The target was subunit IIC of a PTS sorbose transporter from Bacillota, or possibly one domain of it. Its site was mostly helical, with neighbouring loops and strands contributing, and the binder was a nanobody.

Target sequence: MGEIVLVRVDDRLIHGQVMTKWSRGMNTNALFVVDNATAKDPFMKDIYTMSSSSSGMTIKVFSEDEVLDYWTKTNFEKFNAILLFKTIAAVDSVIEKGLPVKRLNLGGIAKKADSKFVIPTVAVKPADVELLKKLDEKGVDIFFQTVPDTKSVTFKDALKSL

Starting nanobody: QVQLVETGGGLVQPGGSLRLSCTASGFTYTWYSDHWVRQAPGKGLEWLSSIRSDGNTISYADSVKGRFTISRDNAKNTLYLQMNSLQPDDTAVYFCARLVLLEFLNFGIYWGQGTQVTVSS

This is the structural model for those sequences.
């Protein structure tokens, strides 16, 4: 049976050594990129999935509906996967449709005019905060952390300054 | 250093054919995929076709399926795009691109300079 080891939001998806660091220490054999636009883009899909050819890590790209269907029909087979999303809203959408997410990492969200930093790599808007409150109430463990080597900030601590 | 050079563009009549070539030099990586992409005047990039270095995957955009054929000659380190039944809306600058796996989850993207294809009476 497969497992959802971590869900991460990073608005740049896969970049630098970030996902290499996350995948090493988590007993994972898969990285699933979940983004509707990326799932329709053959060039970006090829970029992200190429590492599957040379490693023991399987990388797949899904739309939101595709990842839900794959979970429902197969429980991700034998994959212990990190799921990587661009937005908090996309995570909320799949959770509402039954994807069993235990932990949500917020690792990269660029500053916008109406957003506030929680950590140097993550700024959240008021609408994001409301989504995160909803997910927290559902029992999702929410934390802000860029890479495993850096200090983690819990959602409850982040709320003190938001 | 690494280089991709497109050749074979030019002026062709509607219904005609051209074969584009893309010669790669300086690359030492085992895992890569080669792509053809075009940019028509005033438009964004349009992906056309790809072929992976392991030979297992060839893909085409619906807009060119049946008319264009991607291939490569490994001995010459050259990528080809055979374009048949060309129409005026195929007029564009055509680029080859190579996506290279540098190390796990770390990618390089290399572009050629492009070659102009003009389909016109």
């Amino acid at each position: 049976m497969g497992e959802i080891v971590l869900v991460r939001v990073d608005d740049r998806l896969i970049h630098g050594q970030v996902m290499t660091k996350w995948s090493r220490g988590m007993n994972t054999n898969a990285l699933f990129v979940v983004d509707n636009a990326t799932a329709k883009d053959p060039f970006m899909k090829d970029i992200y999935t190429m590492s599957s050819s040379s490693s023991g890590m399987t990388i797949k790209v899904f739309s939101e509906d595709e990842v839900l269907d794959y979970w429902t029909k197969t429980n991700f087979e034998k994959f212990n996967a990190i799921l990587l999303f661009k937005t908090i809203a996309a995570v909320d959408s799949v959770i509402e449709k039954g994807l069993p997410v235990k932990r949500l990492n917020l690792g990269g969200i660029a500053k916008k005019a109406d957003s506030k930093f929680v950590i140097p790599t993550v700024a959240v808007k008021p609408a994001d905060v409301e989504l995160l409150k909803k997910l927290d109430e559902k029992g999702v463990d929410i934390f802000f952390q860029t890479v495993p080597d850096t200090k983690s900030v819990t959602f409850k601590d982040a709320l003190k300054s938001l | 250093q690494v280089q991709l050079v497109e050749t074979g563009g030019g002026l062709v009549q509607p219904g005609g054919s051209l074969r584009l070539s893309c010669t790669a030099s300086g690359f030492t990586y085992t895992w890569y995929s080669d792509h053809w992409v075009r940019q028509a005047p005033g438009k964004g990039l349009e992906w056309l076709s790809s072929i992976r270095s392991d030979g297992n995957t060839i893909s085409y955009a619906d807009s060119v399926k049946g008319r264009f054929t991607i291939s490569r000659d490994n001995a010459k380190n050259t990528l080809y795009l055979q374009m048949n039944s060309l129409q005026p809306d195929d007029t564009a600058v055509y680029f080859c691109a190579r996506l290279v796996l540098l190390e796990f989850l770390n990618f390089g993207i290399y572009w050629g300079q492009g070659t102009q294809v003009t389909v016109s009476s």

Residues are numbered sequentially along each chain, not by an antibody scheme. All structures and binding effects were computed from models, not measured.

At the start, the nanobody's S33 and H35 in CDR1 and R52 in CDR2 made polar contacts with target D46, while framework residues W47 and W111 lay against target F43. CDR3 covered a largely nonpolar stretch of the target that included I14, M19, I47 and M50. Each step made one mutation in the template, the best design up to that point.

The first step, E103->L in CDR3, left predicted affinity about the same. The glutamate had only grazed target Q17, so there was probably little to lose by removing its charge. The leucine could not be placed reliably, and the starting design remained the template.

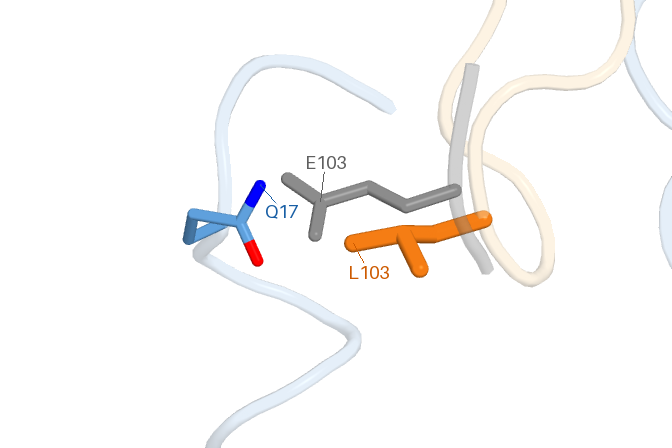
E103->L beside target Q17, overlaid on the earlier pose, with the old side chain gray, the new one orange and the target blue. The close-ups each come from a single predicted structure, whose polar contacts are dashed; the text goes by what most predictions agree on, which may be fewer bonds.

With R52->Y in CDR2, predicted affinity decreased. The arginine had formed a salt bridge with target D46 and a hydrogen bond to target T49. The tyrosine's position was uncertain, but a neutral ring cannot replace a charge pair, which may explain the loss. R52 stayed.

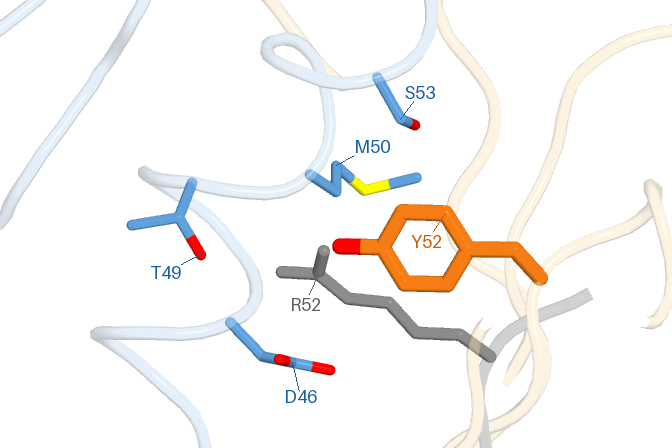
R52->Y with target D46, T49, M50 and S53.

S33->L in CDR1 scored below the template. The serine had hydrogen-bonded to target D46, and the model gave no dependable placement for its replacement. Leucine has no hydroxyl and would plausibly crowd the carboxylate with nonpolar bulk. The mutation was dropped.

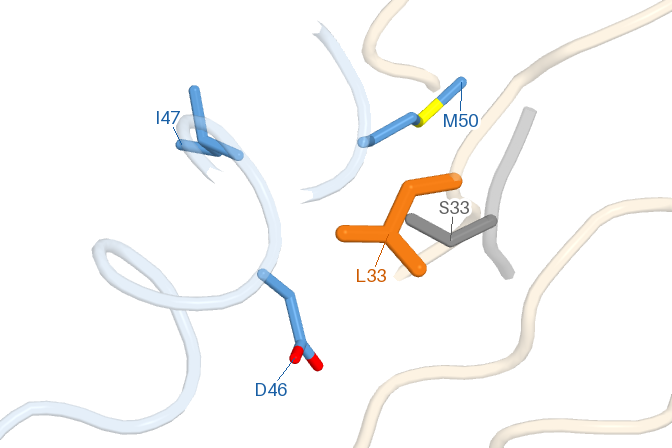
S33->L near target D46, I47 and M50.

I109->L in CDR3 scored roughly level with the template. The isoleucine had made no consistent contact, whereas leucine rested against target F43, and binder F104 reached target M19. However, binder W31 left target S53 and S54, and binder L105 lost its backbone hydrogen bond to target S51. These gains and losses may have cancelled, and I109 was retained.

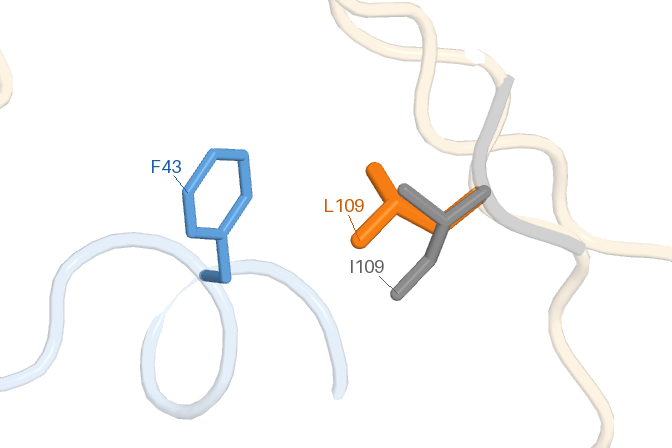
I109->L beside target F43, with the old binder overlaid on the new pose.

Next came F107->W in CDR3, and the modelled interface improved. Phenylalanine had touched target I47; tryptophan kept that contact and extended to target I14 and Y48. The larger indole ring appeared to span this hydrophobic patch more fully, linking helix residues to a neighbouring loop. This variant became the template.

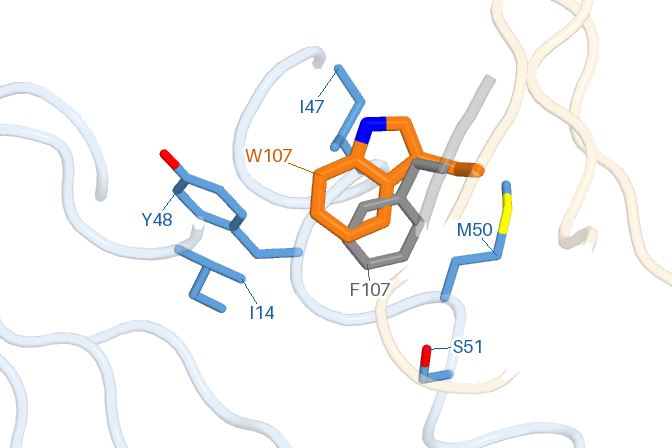
F107->W among target I14, I47, Y48, M50 and S51.

V100->I in CDR3 made no appreciable difference to predicted affinity. Valine and isoleucine alike only brushed target M50. An added methylene generally helps when it is buried against something, and this one seemed to find no such surface. The template kept V100.

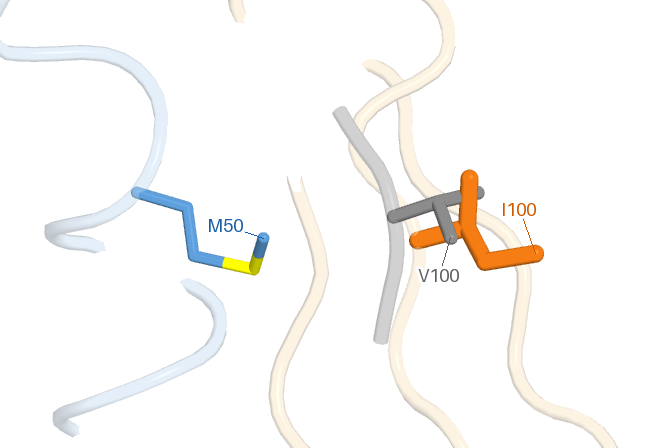
V100->I next to target M50.

After W107->L, the modelled interface deteriorated sharply. The mutation removed the ring that had lain against target I14, I47 and Y48, and no trustworthy arrangement emerged for leucine. Together with the phenylalanine comparison, this suggested that the position needed a broad aromatic face as well as hydrophobicity. W107 was kept.

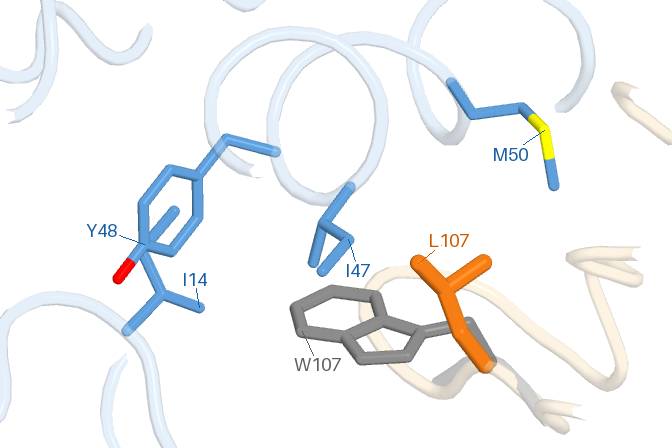
W107->L with target I14, I47, Y48 and M50.

Predicted affinity decreased with L101->E in CDR3. Glutamate preserved the leucine's packing against target M50 and S51 and added hydrogen bonds to target S51 and S54. Elsewhere, binder E103 gained a hydrogen bond to target Q17, while binder L99 lost touch with target F43. The cost of stripping water from a charge beside methionine may have outweighed the new bonds. The template was unchanged.

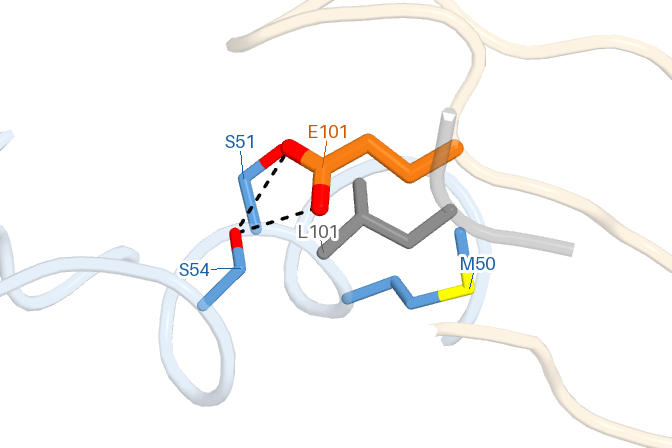
L101->E beside target M50, S51 and S54.

F104->I in CDR3 scored far below the template. In that template, the phenyl ring lay against target S51, S55, M57 and I59. Isoleucine is shorter and branches close to the backbone, so it probably could not cover the same surface, although its own placement was unresolved. F104 stayed.

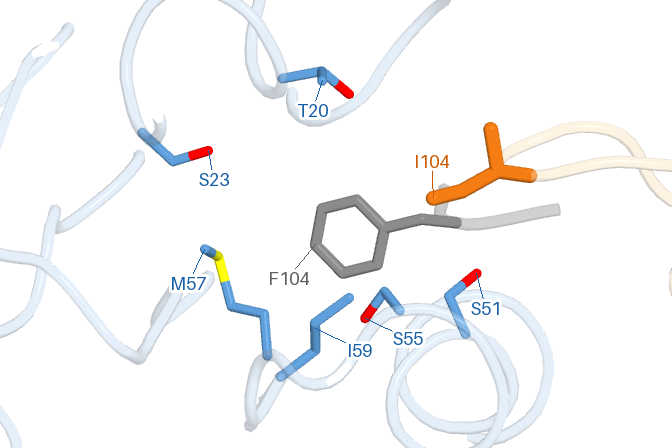
F104->I among target T20, S23, S51, S55, M57 and I59.

H35->N in CDR1 brought a large decrease in predicted affinity. Histidine had packed against target F43 and D46 while also hydrogen-bonding to D46. Asparagine can donate a hydrogen bond too, but may have lacked the reach and ring surface needed here. Its contacts could not be established, and H35 was retained.

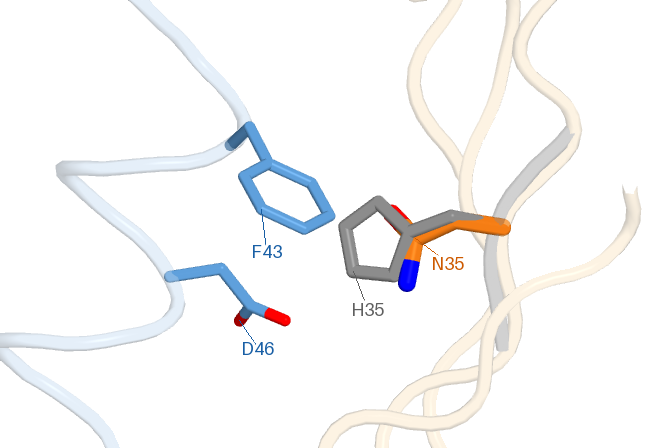
H35->N overlaid on the earlier pose, with target F43 and D46.

The modelled interface deteriorated markedly with L105->H in CDR3. Leucine had nestled against target I14 and M19, with its backbone hydrogen-bonded to target S51. The model did not settle on a position for histidine, but a polar ring was a likely mismatch for those nonpolar neighbours. The mutation was set aside.

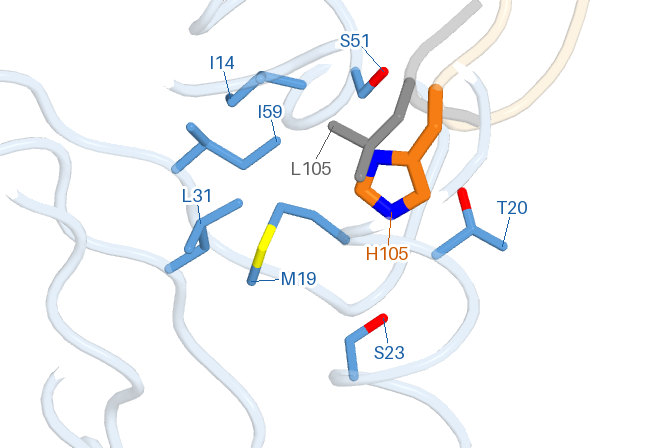
L105->H overlaid on the earlier pose, with target residues including I14, M19 and S51.

With N106->Q in CDR3, predicted affinity increased. Asparagine had only skimmed target Q17 and S51, whereas glutamine hydrogen-bonded to the backbone of target G16. Binder F104 also gained contact with target T20. The extra methylene apparently let the same amide group reach a partner in the target loop. Q106 joined W107 in the template.

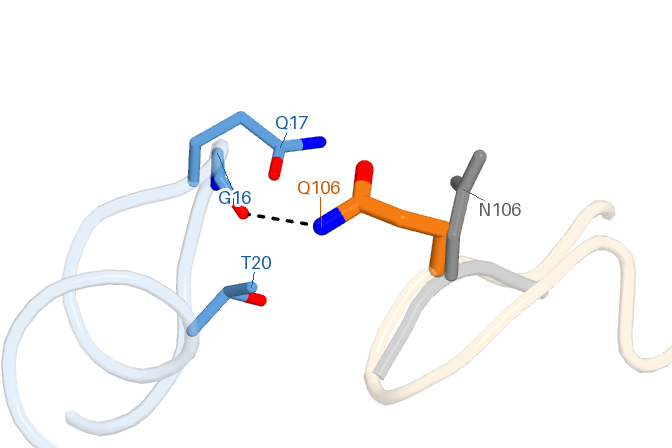
N106->Q near target G16, Q17 and T20.

L99->V in CDR3 scored above the template. Valine kept the leucine's contacts with target F43, I47 and M50 but no longer touched target D46, and binder R52 gained a hydrogen bond to that aspartate's backbone. Trimming nonpolar bulk may have given the polar groups around the aspartate room to settle. V99 was carried forward.

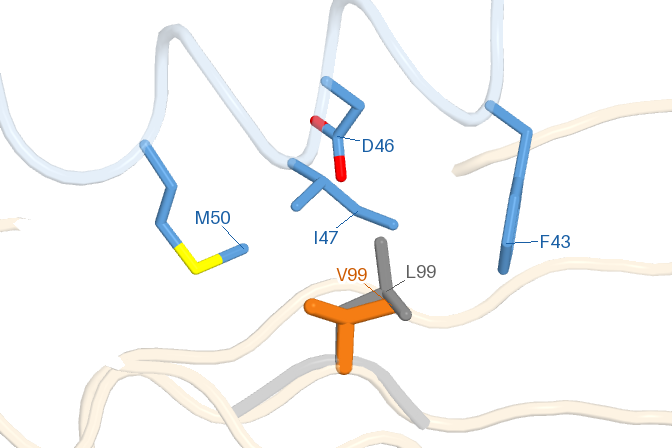
L99->V with target F43, D46, I47 and M50.

L105->V caused a steep decrease in predicted affinity. The backbone hydrogen bond to target S51 and the contact with target I14 survived, but valine touched target G16 in place of M19. Binder W31 also picked up target S54. The shorter side chain probably left the space beside the methionine underfilled, and L105 stayed.

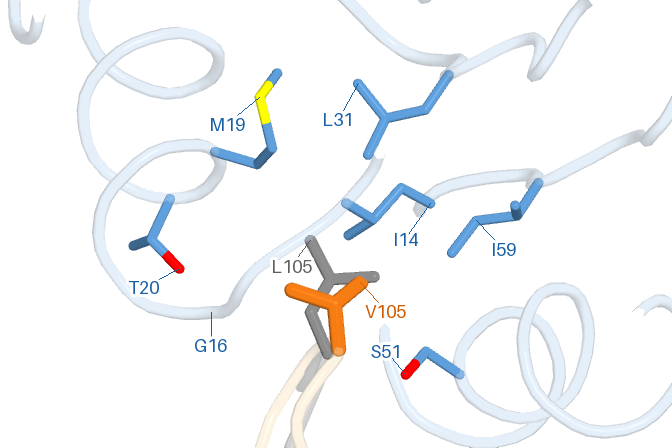
L105->V among target residues including I14, G16, M19 and S51.

At the same position, L105->F scored far below the template. Phenylalanine retained the leucine's interactions and added packing against target T20, L31, S51 and I59, so the contacts alone did not explain the result. Crowding was one possibility. Taken with histidine and valine, it suggested a pocket selective for leucine's size and shape as well as its nonpolarity. Leucine was again retained.

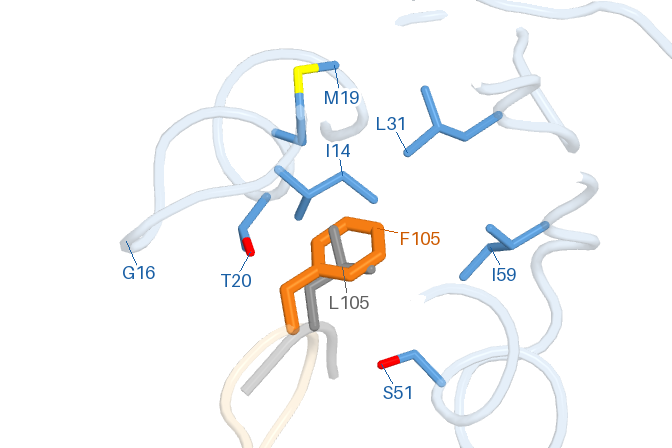
L105->F with target I14, G16, M19, T20, L31, S51 and I59.

Following F104->H, the modelled interface deteriorated greatly. Packing against target T20, S51, S55, M57 and I59 gave way to a hydrogen bond from the histidine's backbone to T20. Hydrogen bonds also vanished between binder R52 and the target D46 backbone, the binder L105 backbone and target S51, and binder Q106 and the target G16 backbone. The smaller, more polar ring seemed unable to keep the binder seated as before, and it was not adopted.

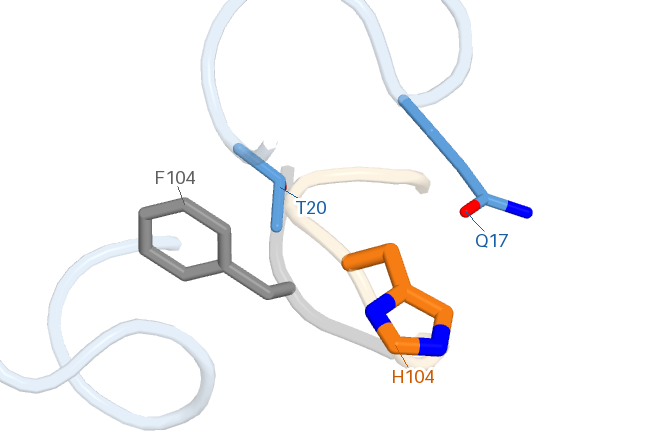
F104->H near target Q17 and T20, with the old binder overlaid on the new pose.

Predicted affinity decreased sharply with S33->D. The hydroxyl that had bonded to target D46 was replaced by a carboxylate, which would be expected to repel it, though the new geometry was uncertain. Neither aspartate nor the earlier leucine offered a small hydrogen-bond donor, the likely requirement here. S33 remained.

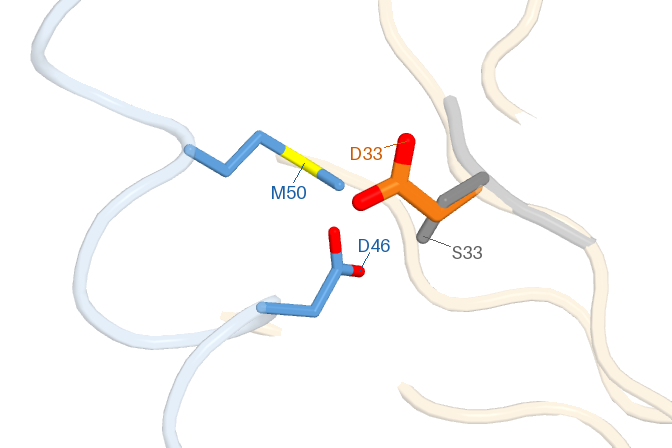
S33->D overlaid on the earlier pose, beside target D46 and M50.

F104->R scored far below the template. Arginine touched target S55 and hydrogen-bonded to its backbone, but gave up the ring's other packing and brought a positive charge near target R24. The hydrogen bonds from binder R52, L105 and Q106 that had disappeared with histidine were lost here too. Repulsion probably compounded the loss of the phenyl ring, and the template kept F104.

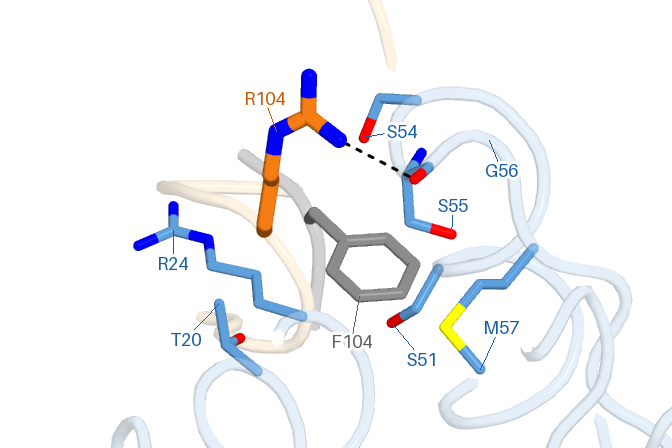
F104->R among target T20, R24, S51, S54, S55, G56 and M57.

The best design overall combined L99->V, N106->Q and F107->W, all in CDR3. It scored far above the starting nanobody, and its interface was predicted with confidence.

Final nanobody: QVQLVETGGGLVQPGGSLRLSCTASGFTYTWYSDHWVRQAPGKGLEWLSSIRSDGNTISYADSVKGRFTISRDNAKNTLYLQMNSLQPDDTAVYFCARVVLLEFLQWGIYWGQGTQVTVSS

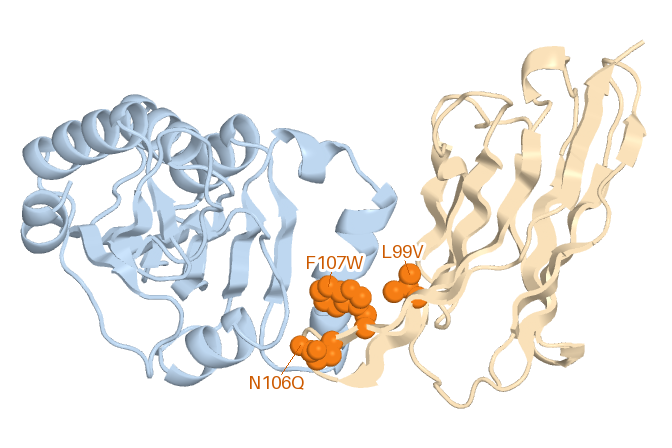
The final complex, with the target pale blue, the binder pale orange and the side chains that differ from the start as orange spheres.

Against this target, the predictions favored a binder that met target D46 with complementary polar groups: a small hydroxyl at binder position 33, a hydrogen-bonding ring at 35 and a positive arginine at 52. Beside them, compact V99 suited the target's F43, I47 and M50, while binder W47, I109 and W111 added cover over F43. The rest of CDR3 did best with nonpolar side chains of particular shapes: L101 against target M50, F104 reaching target M57 and I59, L105 against target I14 and M19, and broad W107 across target I14, I47 and Y48. At binder position 106, the preference was for an amide long enough to reach the target G16 backbone.

The substitutions tried at binder positions 100, 103 and 109 mattered little. The predictions disfavored acidic residues at 33 or 101, nonpolar bulk at 33, loss of the charge at 52, loss of the ring at 35 or 107, and every replacement tried for F104 or L105. Added contacts or hydrogen bonds did not by themselves raise predicted affinity; the side chain's size and polarity apparently had to suit its surroundings too.